Interviewer: The target is a calcium-binding protein from Paraburkholderia: MEVVVDAYTEEERATSWHCYLEEQLSFPFEASIRKAMASSPLRPGEHVSVTGLAHEDLCRVGIFVWVRWGQRDVVAPLAQIVPVNCDEPTQVAVADWHYWHDRGYVF

The starting antibody Fv, numbered sequentially along each chain, is: VH: QVQLVQSGAEVKKPGASVKVSCKAFGYTFTDYYMHWVRQAPGQGLEWVGWINPESGKTNYAQKFQGRVTMTRDTSISTAYMELSRLRSDDTAVYYCARENDDVRPSTIWGQGTMVTVSS VL: DIQMTQSPSSVSASVGDRVTIACRASESLGLQLNWYQQRPGKAPQLLIYAAILLKSGVPSRFSGSGSGTDFTLTINSLQPEDFATYYCQQSLSDTLTFGGGTKLEIK

Folding the sequences together gives this model.
């Protein structure tokens, strides 16, 4: 699977990730939170429903998803989202993003 | 067209009460909380509270607890804010504002109601 | 009780200038921060939500950045219509807590 290539600019890499995730993720899916992040109010151990992929304009700062959190919808980084009992394409796509993100790659 | 239309300006004496109305058009009134926000002349925006039009449940800023009452009439899609024991520093424009949809927010505020409290 | 602090309280600038307005929250918001513009005698209008996303119809010279507790609104190449008061507003809780406002005046 080739999400990005070496010749891509930062913008092209971000768009490629967003396009890939948009194609592979099936919403909604249940998830737990694996770590705290400054870009999110969610804390480790919380359980949420992930309801969509956030607008690609956020790609400048990472890949974000909409999360139903109690009565609210909030934006949260996909990097902190661990799917629970989701379909295989969703599980694989999130793991691919975690691999990219966890190695400190930049768009 | 989604809009909020508020009642007209009020002039009150200290100690009186005022009741401002906010009529909703173009959306399902009970789907969104209604907020009230005020702005004294030359000052910033101050949140007063919200009402859930479906249940009638309310939440008021501590500063207004005991003096404000928010109600609604779902049959005419109208929210109300009543402020009692008025003081001169309650002089402000009072806005109703529909709670935003988090995913696709919009700016749905009433035109404002000037309430002047003077002796 | 989330406190919102804006700085500066006012700024004088010329058409064409770049202006930056800061907002600090007393606790982490993630990206749950909105920016509003208020012209004299008018109700506030939403400019930016989720700290970064431009509301439909807002000119691209407006941009938002930040996460957690520190946020910035930037206006590039000021236009005459941009002279107004700007407010940040936390959207994490169900209250509408605003910053104190920043008045942008023509120099």
């Amino acid at each position: 699977m080739e999400v990005v290539v070496d010749a891509y600019t930062e913008e092209e890499r971000a768009t490629s990730w967003h396009c890939y995730l948009e194609e592979q993720l099936s919403f909604p899916f249940e998830a737990s939170i694996r770590k705290a992040m400054a870009s999110s109010p969610l804390r480790p151990g919380e359980h949420v429903s992930v309801t969509g992929l956030a607008h690609e304009d956020l790609c400048r700062v990472g890949i974000f998803v909409w999360v139903r959190w109690g009565q609210r919808d909030v934006v949260a980084p996909l990097a902190q989202i661990v799917p629970v009992n989701c379909d295989e394409p969703t599980q694989v796509a999130v793991a691919d993003w975690h691999y990219w993100h966890d190695r400190g790659y930049v768009f | 067209q989604v809009q909020l239309v508020q009642s007209g300006a009020e002039v009150k004496k200290p100690g009186a009460s005022v009741k401002v109305s906010c009529k909703a058009f173009g959306y399902t009134f009970t789907d969104y909380y209604m907020h009230w926000v005020r702005q004294a002349p030359g000052q910033g925006l101050e949140w007063v509270g919200w009402i859930n039009p479906e249940s009638g449940k309310t939440n008021y800023a501590q500063k207004f607890q005991g003096r404000v009452t928010m109600t609604r009439d779902t049959s005419i899609s109208t929210a109300y804010m009543e402020l009692s024991r008025l003081r001169s520093d309650d002089t402000a424009v009072y806005y109703c504002a529909r709670e935003n949809d988090d995913v696709r927010p919009s700016t749905i505020w009433g035109q404002g109601t000037m309430v002047t409290v003077s002796s | 009780d989330i406190q919102m602090t804006q700085s500066p309280s006012s700024v004088s600038a010329s058409v064409g200038d770049r202006v930056t307005i800061a907002c600090r929250a007393s606790e982490s918001l993630g990206l749950q921060l909105n920016w509003y513009q208020q012209r004299p005698g008018k109700a506030p209008q939403l400019l930016i939500y989720a700290a970064i996303l431009l509301k439909s119809g807002v000119p691209s010279r407006f941009s938002g950045s930040g996460s957690g507790t520190d946020f910035t609104l930037t206006i590039n190449s000021l236009q005459p219509e941009d002279f107004a008061t700007y407010y940040c507003q936390q959207s994490l809780s169900d209250t509408l807590t605003f910053g104190g406002g920043t008045k942008l005046e023509i120099k």

Designer: Every structure and binding outcome here is a computed prediction, not a measurement.

Interviewer: What does light-chain L31F, in CDR-L1, do?

Designer: It is predicted to impair binding severely. Leu31 rests against target Phe64 and Val75, while the variant has no reliably placed complex. The larger ring may not fit this starting arrangement.

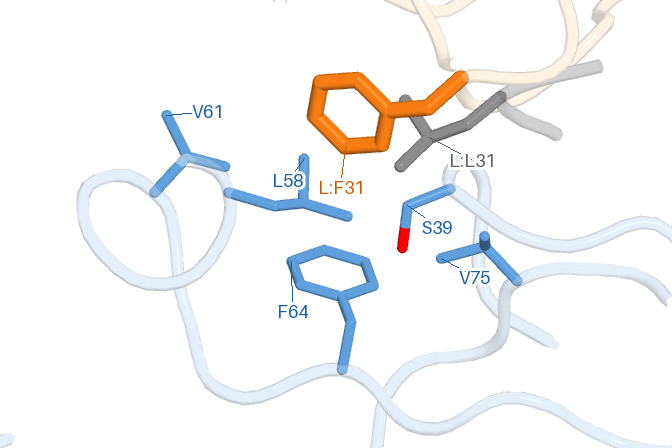
Light-chain L31F near target Phe64 and Val75, with the old side chain gray, the new one orange and target residues blue. Each close-up shows one of several predicted models, with close polar atoms joined by dashes; the text follows the consensus of the predictions, so the two can differ.

Interviewer: How about light-chain L29F and L31Y in CDR-L1, with L53K in CDR-L2?

Designer: A large predicted loss, with no dependable pose. Leu29 only grazes target Pro41, but Leu31 meets target Phe64 and Val75, and Leu53 meets target His55 and Leu58. Disturbing that mostly nonpolar packing could be responsible, though no single change can be blamed.

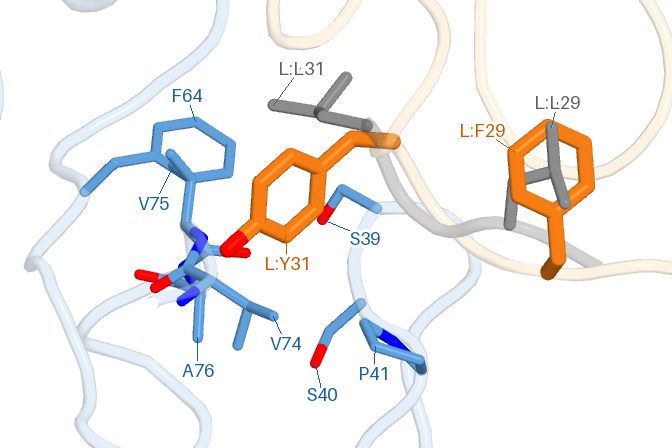
Light-chain L31Y and L29F, overlaid on the baseline pose near target Pro41, Phe64 and Val75.

Interviewer: And heavy-chain Y32Q, in CDR-H1?

Designer: It is expected to hurt badly. The model cannot settle on a complex, yet Tyr32 has no consistent target contact to lose, so the contacts don't explain it.

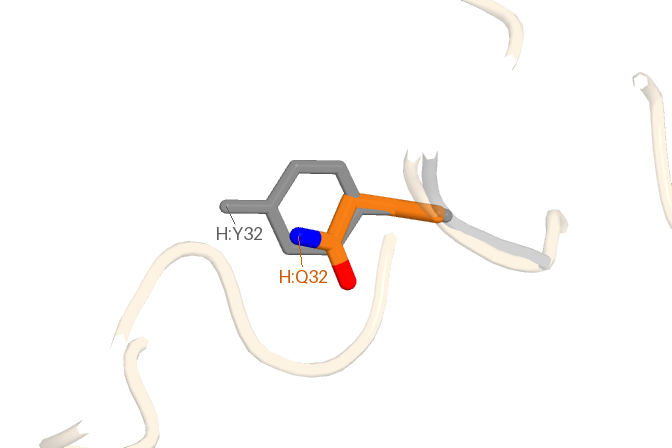
Heavy-chain Y32Q, overlaid on the baseline pose, with no target residue close enough to draw.

Interviewer: What about light-chain Y49R, in the framework?

Designer: It is a far poorer predicted binder. Tyr49 brushes target Trp66, and with arginine the placement becomes uncertain. A charge may be unwelcome beside that aromatic surface.

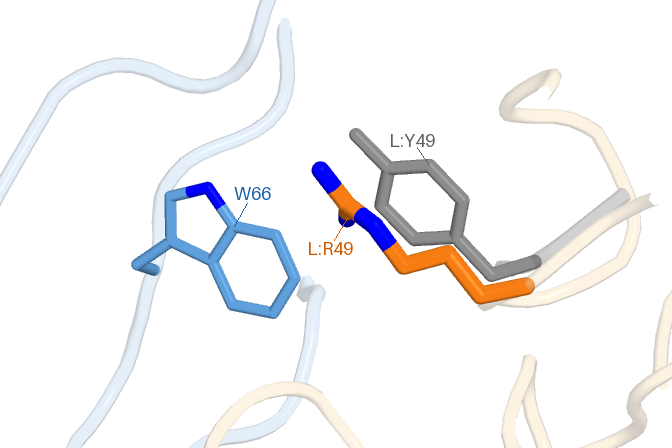
Light-chain Y49R, overlaid on the baseline pose beside target Trp66.

Interviewer: Suppose heavy-chain E99Y and V103F, in CDR-H3, come with light-chain G30T, in CDR-L1?

Designer: Binding is much less likely, by the model, and no clear pose emerges. In the baseline, Glu99 skims target Arg72, Val103 lies against target Trp66 and Asp73, and Gly30 skirts the target's Ala38 to Pro41 loop. Each replacement adds bulk, so crowding is plausible.

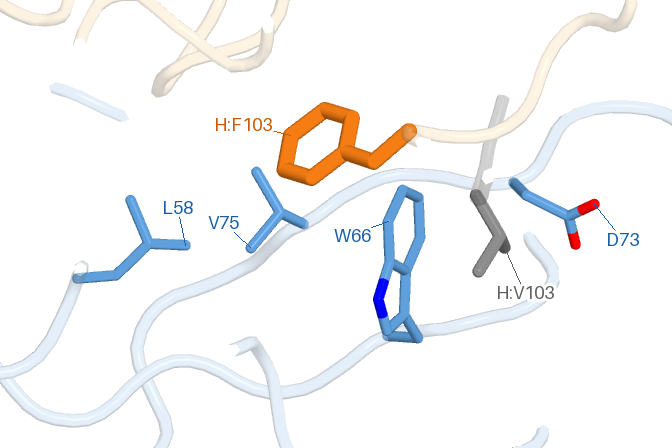
Heavy-chain V103F near target Trp66 and Asp73.

Interviewer: What happens with light-chain S93Y, in CDR-L3?

Designer: Predicted binding is about level, so the baseline stays. Either residue hydrogen-bonds to target Arg72 through its own backbone, which probably makes the side chain secondary.

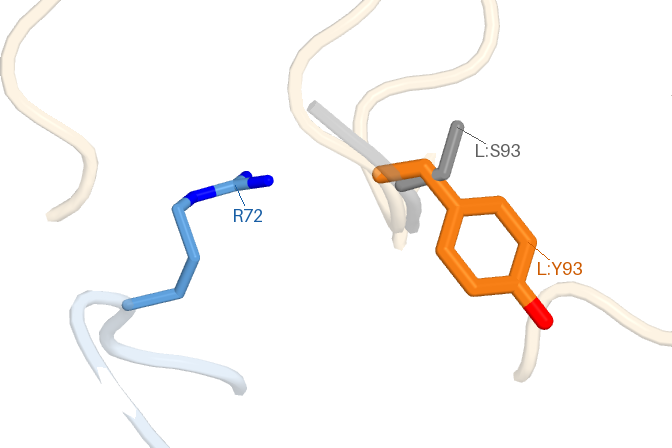
Light-chain S93Y beside target Arg72.

Interviewer: And light-chain Q32H in CDR-L1, with L92F and S93I in CDR-L3?

Designer: Together they are predicted to impair binding. His32 keeps glutamine's hydrogen bond to the target Val75 backbone. Phe92 touches more of the target, but positions 92 and 93 both lose their backbone bonds to target Arg72. Heavy-chain Asp102 also loses its salt bridge to that arginine and its hold on target Asp73. Extra packing apparently fails to repay those polar contacts.

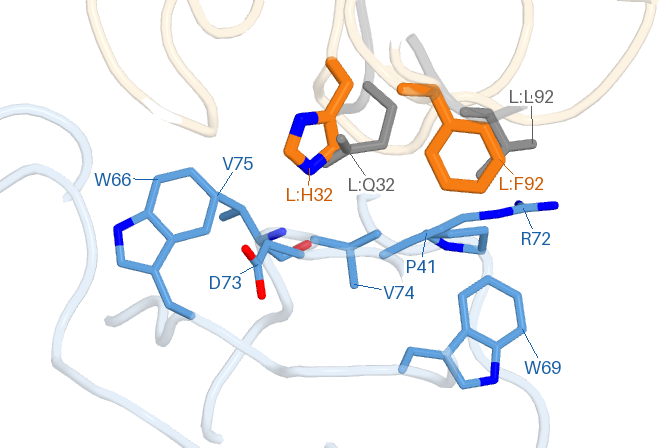
Light-chain L92F and Q32H near target Pro41, Arg72, Val74 and Val75.

Interviewer: What does light-chain G30N do?

Designer: It brings a large predicted loss and no trustworthy pose. Gly30 lightly touches target Ala38 through Pro41, so there may be little room for a side chain.

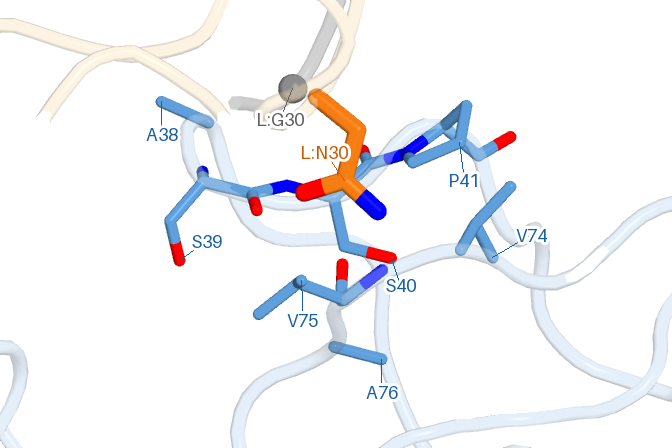
Light-chain G30N, overlaid on the baseline pose near target Ala38 through Pro41.

Interviewer: How does light-chain Q32V fare?

Designer: It is expected to hurt greatly, leaving the complex unresolved. Gln32 leans on target Val74 and bonds to the target Val75 backbone. Valine's short, nonpolar side chain cannot make that bond, which is a likely cause.

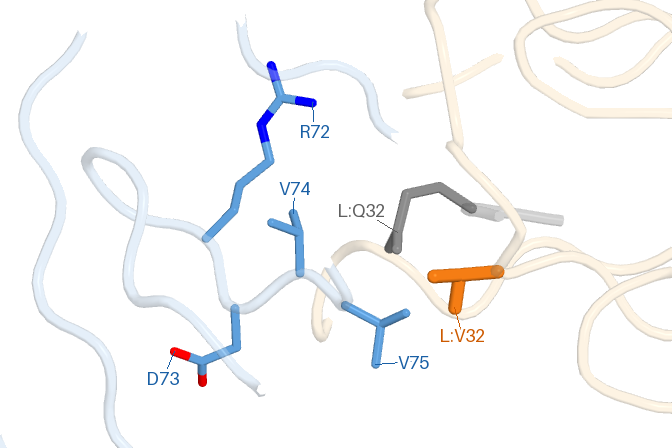
Light-chain Q32V near target Val74 and Val75.

Interviewer: What about light-chain L92W?

Designer: It is predicted to improve binding and becomes the baseline. Leu92 sits against target Pro41 and Trp69, whereas Trp92 covers target Ala38, Ser40 and Pro41, keeping the backbone bond to Arg72. The broad ring seems to suit that loop.

The pose also shifts. Heavy-chain Thr30 and Asp31 gain backbone hydrogen bonds to target Gln71 and Arg68 respectively, and heavy-chain Tyr33 meets Gln71. Heavy-chain Asp102 gives up its salt bridge to target Arg72 and its bond to the target Asp73 backbone, while heavy-chain Val103 leaves Asp73.

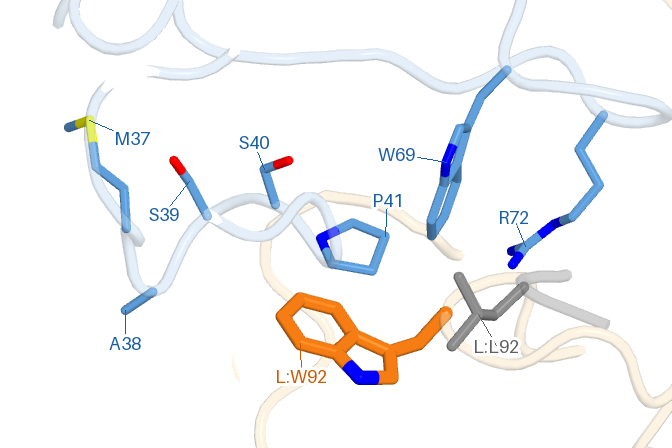
Light-chain L92W near target Ala38, Ser40, Pro41, Trp69 and Arg72.

Interviewer: And heavy-chain N52F, in CDR-H2?

Designer: That is a poorer predicted binder. Both residues touch target Gln71, but with phenylalanine, heavy-chain Thr30 and Glu54 lose their hydrogen bonds to it, and light-chain Ile52 leaves target Asp57. The ring probably disrupts a polar network.

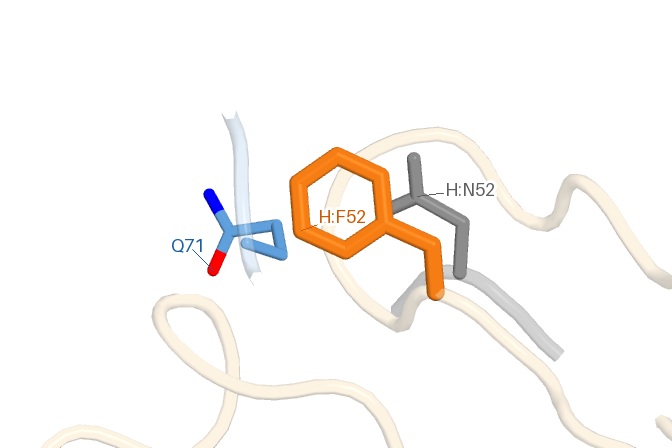
Heavy-chain N52F beside target Gln71.

Interviewer: What comes of heavy-chain D102T, in CDR-H3?

Designer: A predicted gain, and it carries forward. Threonine keeps the packing against target Trp66 and Asp73 and the backbone bond to Asp73, while heavy-chain Tyr33 gains a backbone-to-backbone bond with target Gln71. With the salt bridge already gone, removing a negative charge beside Asp73 plausibly relieves repulsion.

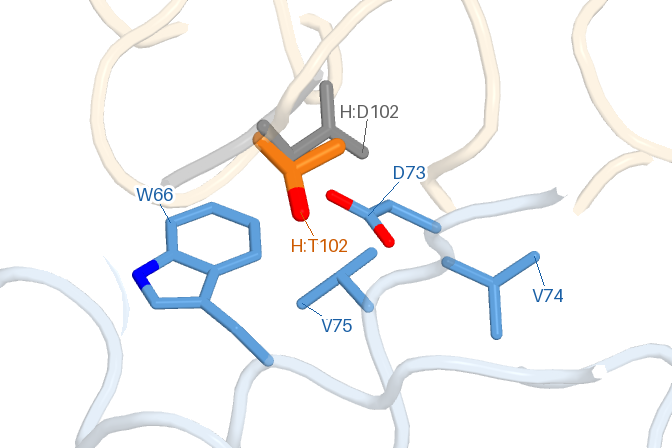
Heavy-chain D102T near target Trp66 and Asp73.

Interviewer: How about light-chain W92D?

Designer: It is predicted to impair binding sharply. The backbone bond to target Arg72 survives, but the packing against target Ala38, Ser40 and Pro41 disappears. Heavy-chain Tyr33, Glu99 and Thr102 each lose a contact too. A small, charged residue seems unable to replace the ring.

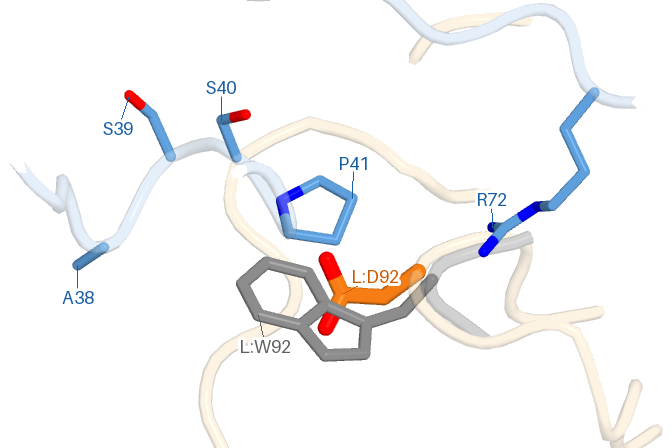
Light-chain W92D near target Ala38, Ser40, Pro41 and Arg72.

Interviewer: What of a round with light-chain Q32M, A50Y and S93I?

Designer: The design is far less likely to bind, by the model, which finds no firm pose. Baseline Gln32 bonds to the backbones of target Ser39 and Val75, Ala50 in CDR-L2 abuts target Trp66, and Ser93 bonds to target Arg72. Losing the amide or crowding Trp66 could explain it, but the changes aren't separated.

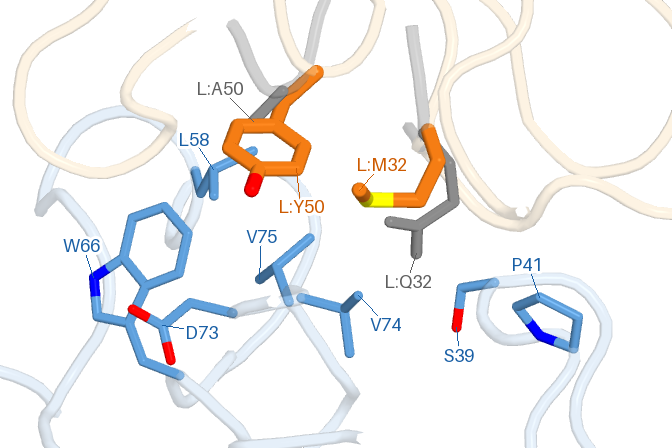
Light-chain Q32M and A50Y near target Ser39, Trp66 and Val75.

Interviewer: And heavy-chain D31N and E99R, with light-chain W92Y?

Designer: A large predicted loss. Asn31, in CDR-H1, keeps the backbone bond to target Arg68. Arg99 still touches target Arg72, but now sets positive against positive. Tyr92 lacks tryptophan's contact with target Ala38, and heavy-chain Tyr33 loses its bond to target Gln71. Repulsion is a reasonable suspect, though unproven.

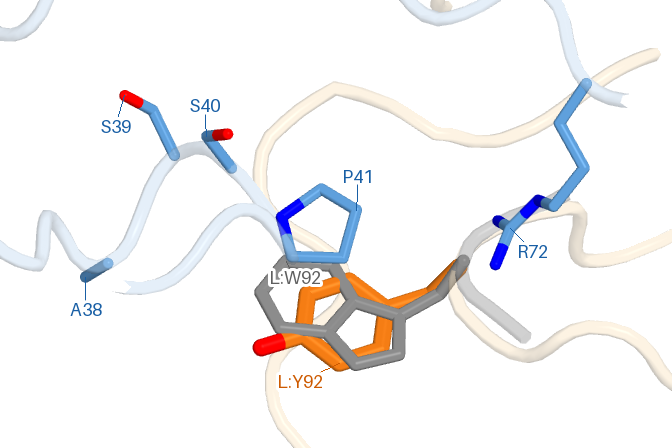
Light-chain W92Y near target Ala38, Ser40, Pro41 and Arg72.

Interviewer: What do heavy-chain T30H, N100R and V103R do?

Designer: They leave predicted binding essentially unchanged and aren't kept. In CDR-H1, His30 retains the backbone bond to target Gln71. In CDR-H3, position 100 still only grazes target Asp73, and Arg103 trades target Trp66 for Thr51. Heavy-chain Tyr33 loses its bond to Gln71, with no evident net cost.

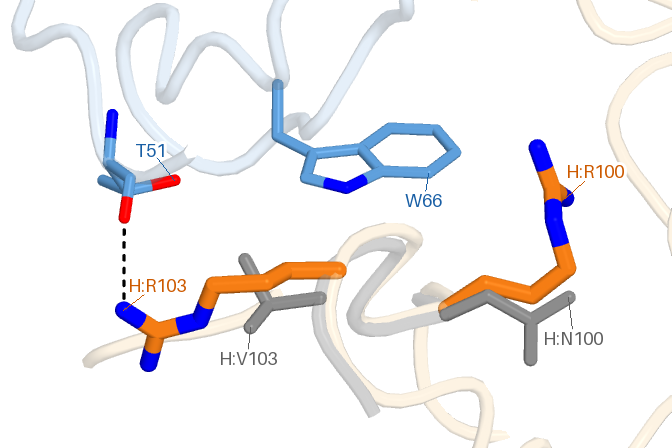
Heavy-chain V103R and N100R near target Thr51 and Trp66.

Interviewer: How about light-chain D94E, in CDR-L3?

Designer: It is predicted to be about neutral, so Asp94 stays. Both acids lie against target Arg72, and the extra length seems to add nothing.

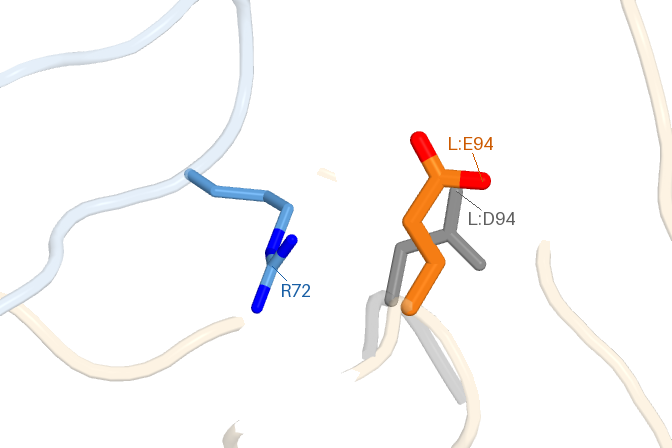
Light-chain D94E beside target Arg72.

Interviewer: And heavy-chain Y32D, with light-chain L31F and W92Y?

Designer: The combination is expected to help, and all three are kept. Where Tyr32 made only glancing contacts, Asp32 forms a salt bridge with target Arg68 and a backbone bond to target Gln71, despite lying near target Asp73. Phe31 keeps target Phe64 and adds Leu58. Tyr92 still covers target Ser40 and Pro41, and now hydrogen-bonds to the Ala38 and Ser40 backbones.

Light-chain Ala50 and Ile52 gain contact with target Leu58 and Asp57 respectively, while heavy-chain Tyr33 and Glu99 and light-chain Gln32 each lose a contact. No change earns the credit alone. L31F and W92Y both appeared in earlier predicted losses, so pose and neighbours probably matter.

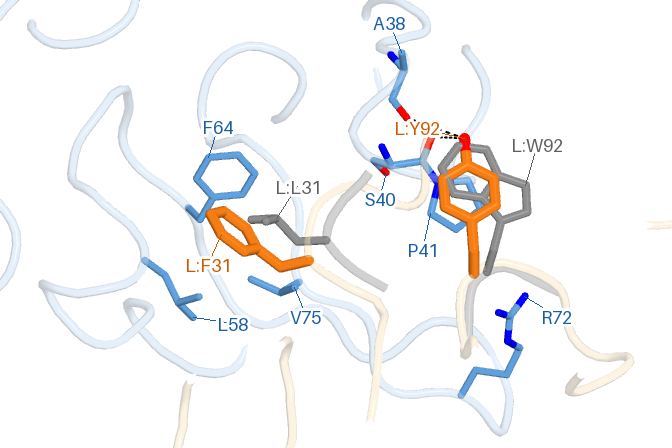
Light-chain W92Y and L31F near target Ala38, Ser40, Pro41, Leu58 and Phe64.

Interviewer: Which design is best overall?

Designer: That one, a far better predicted binder than the start, with a confidently modelled interface. It carries heavy-chain Y32D and D102T and light-chain L31F and L92Y: VH: QVQLVQSGAEVKKPGASVKVSCKAFGYTFTDDYMHWVRQAPGQGLEWVGWINPESGKTNYAQKFQGRVTMTRDTSISTAYMELSRLRSDDTAVYYCARENDTVRPSTIWGQGTMVTVSS VL: DIQMTQSPSSVSASVGDRVTIACRASESLGFQLNWYQQRPGKAPQLLIYAAILLKSGVPSRFSGSGSGTDFTLTINSLQPEDFATYYCQQSYSDTLTFGGGTKLEIK

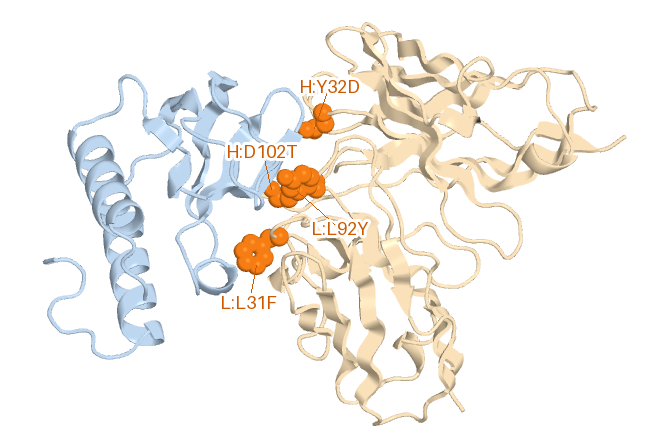
The whole final complex, with the target pale blue, the binder pale orange and side chains that differ from the start as orange spheres.

Interviewer: So what does this target want from a binder?

Designer: On the light chain, the predictions favor tryptophan or, in the final combination, tyrosine at 92 against the target's Ala38 to Pro41 loop. They favor glycine at 30 and glutamine at 32, which bonds to the target backbone. Nonpolar residues at 31, 50, 52 and 53 cover the patch around target Leu58, Tyr49 meets target Trp66, and the backbone of 91 to 93 holds target Arg72.

On the heavy chain, they favor polar Asn52 and Glu54 around target Gln71, neutral threonine at 102 against target Trp66, and possibly an acid at 32 facing target Arg68.

They disfavor aspartate at light-chain 92, valine at light-chain 32, arginine at light-chain 49, phenylalanine at heavy-chain 52 and, less certainly, a positive charge facing target Arg72. Phenylalanine at light-chain 31 appears acceptable only in the right surroundings.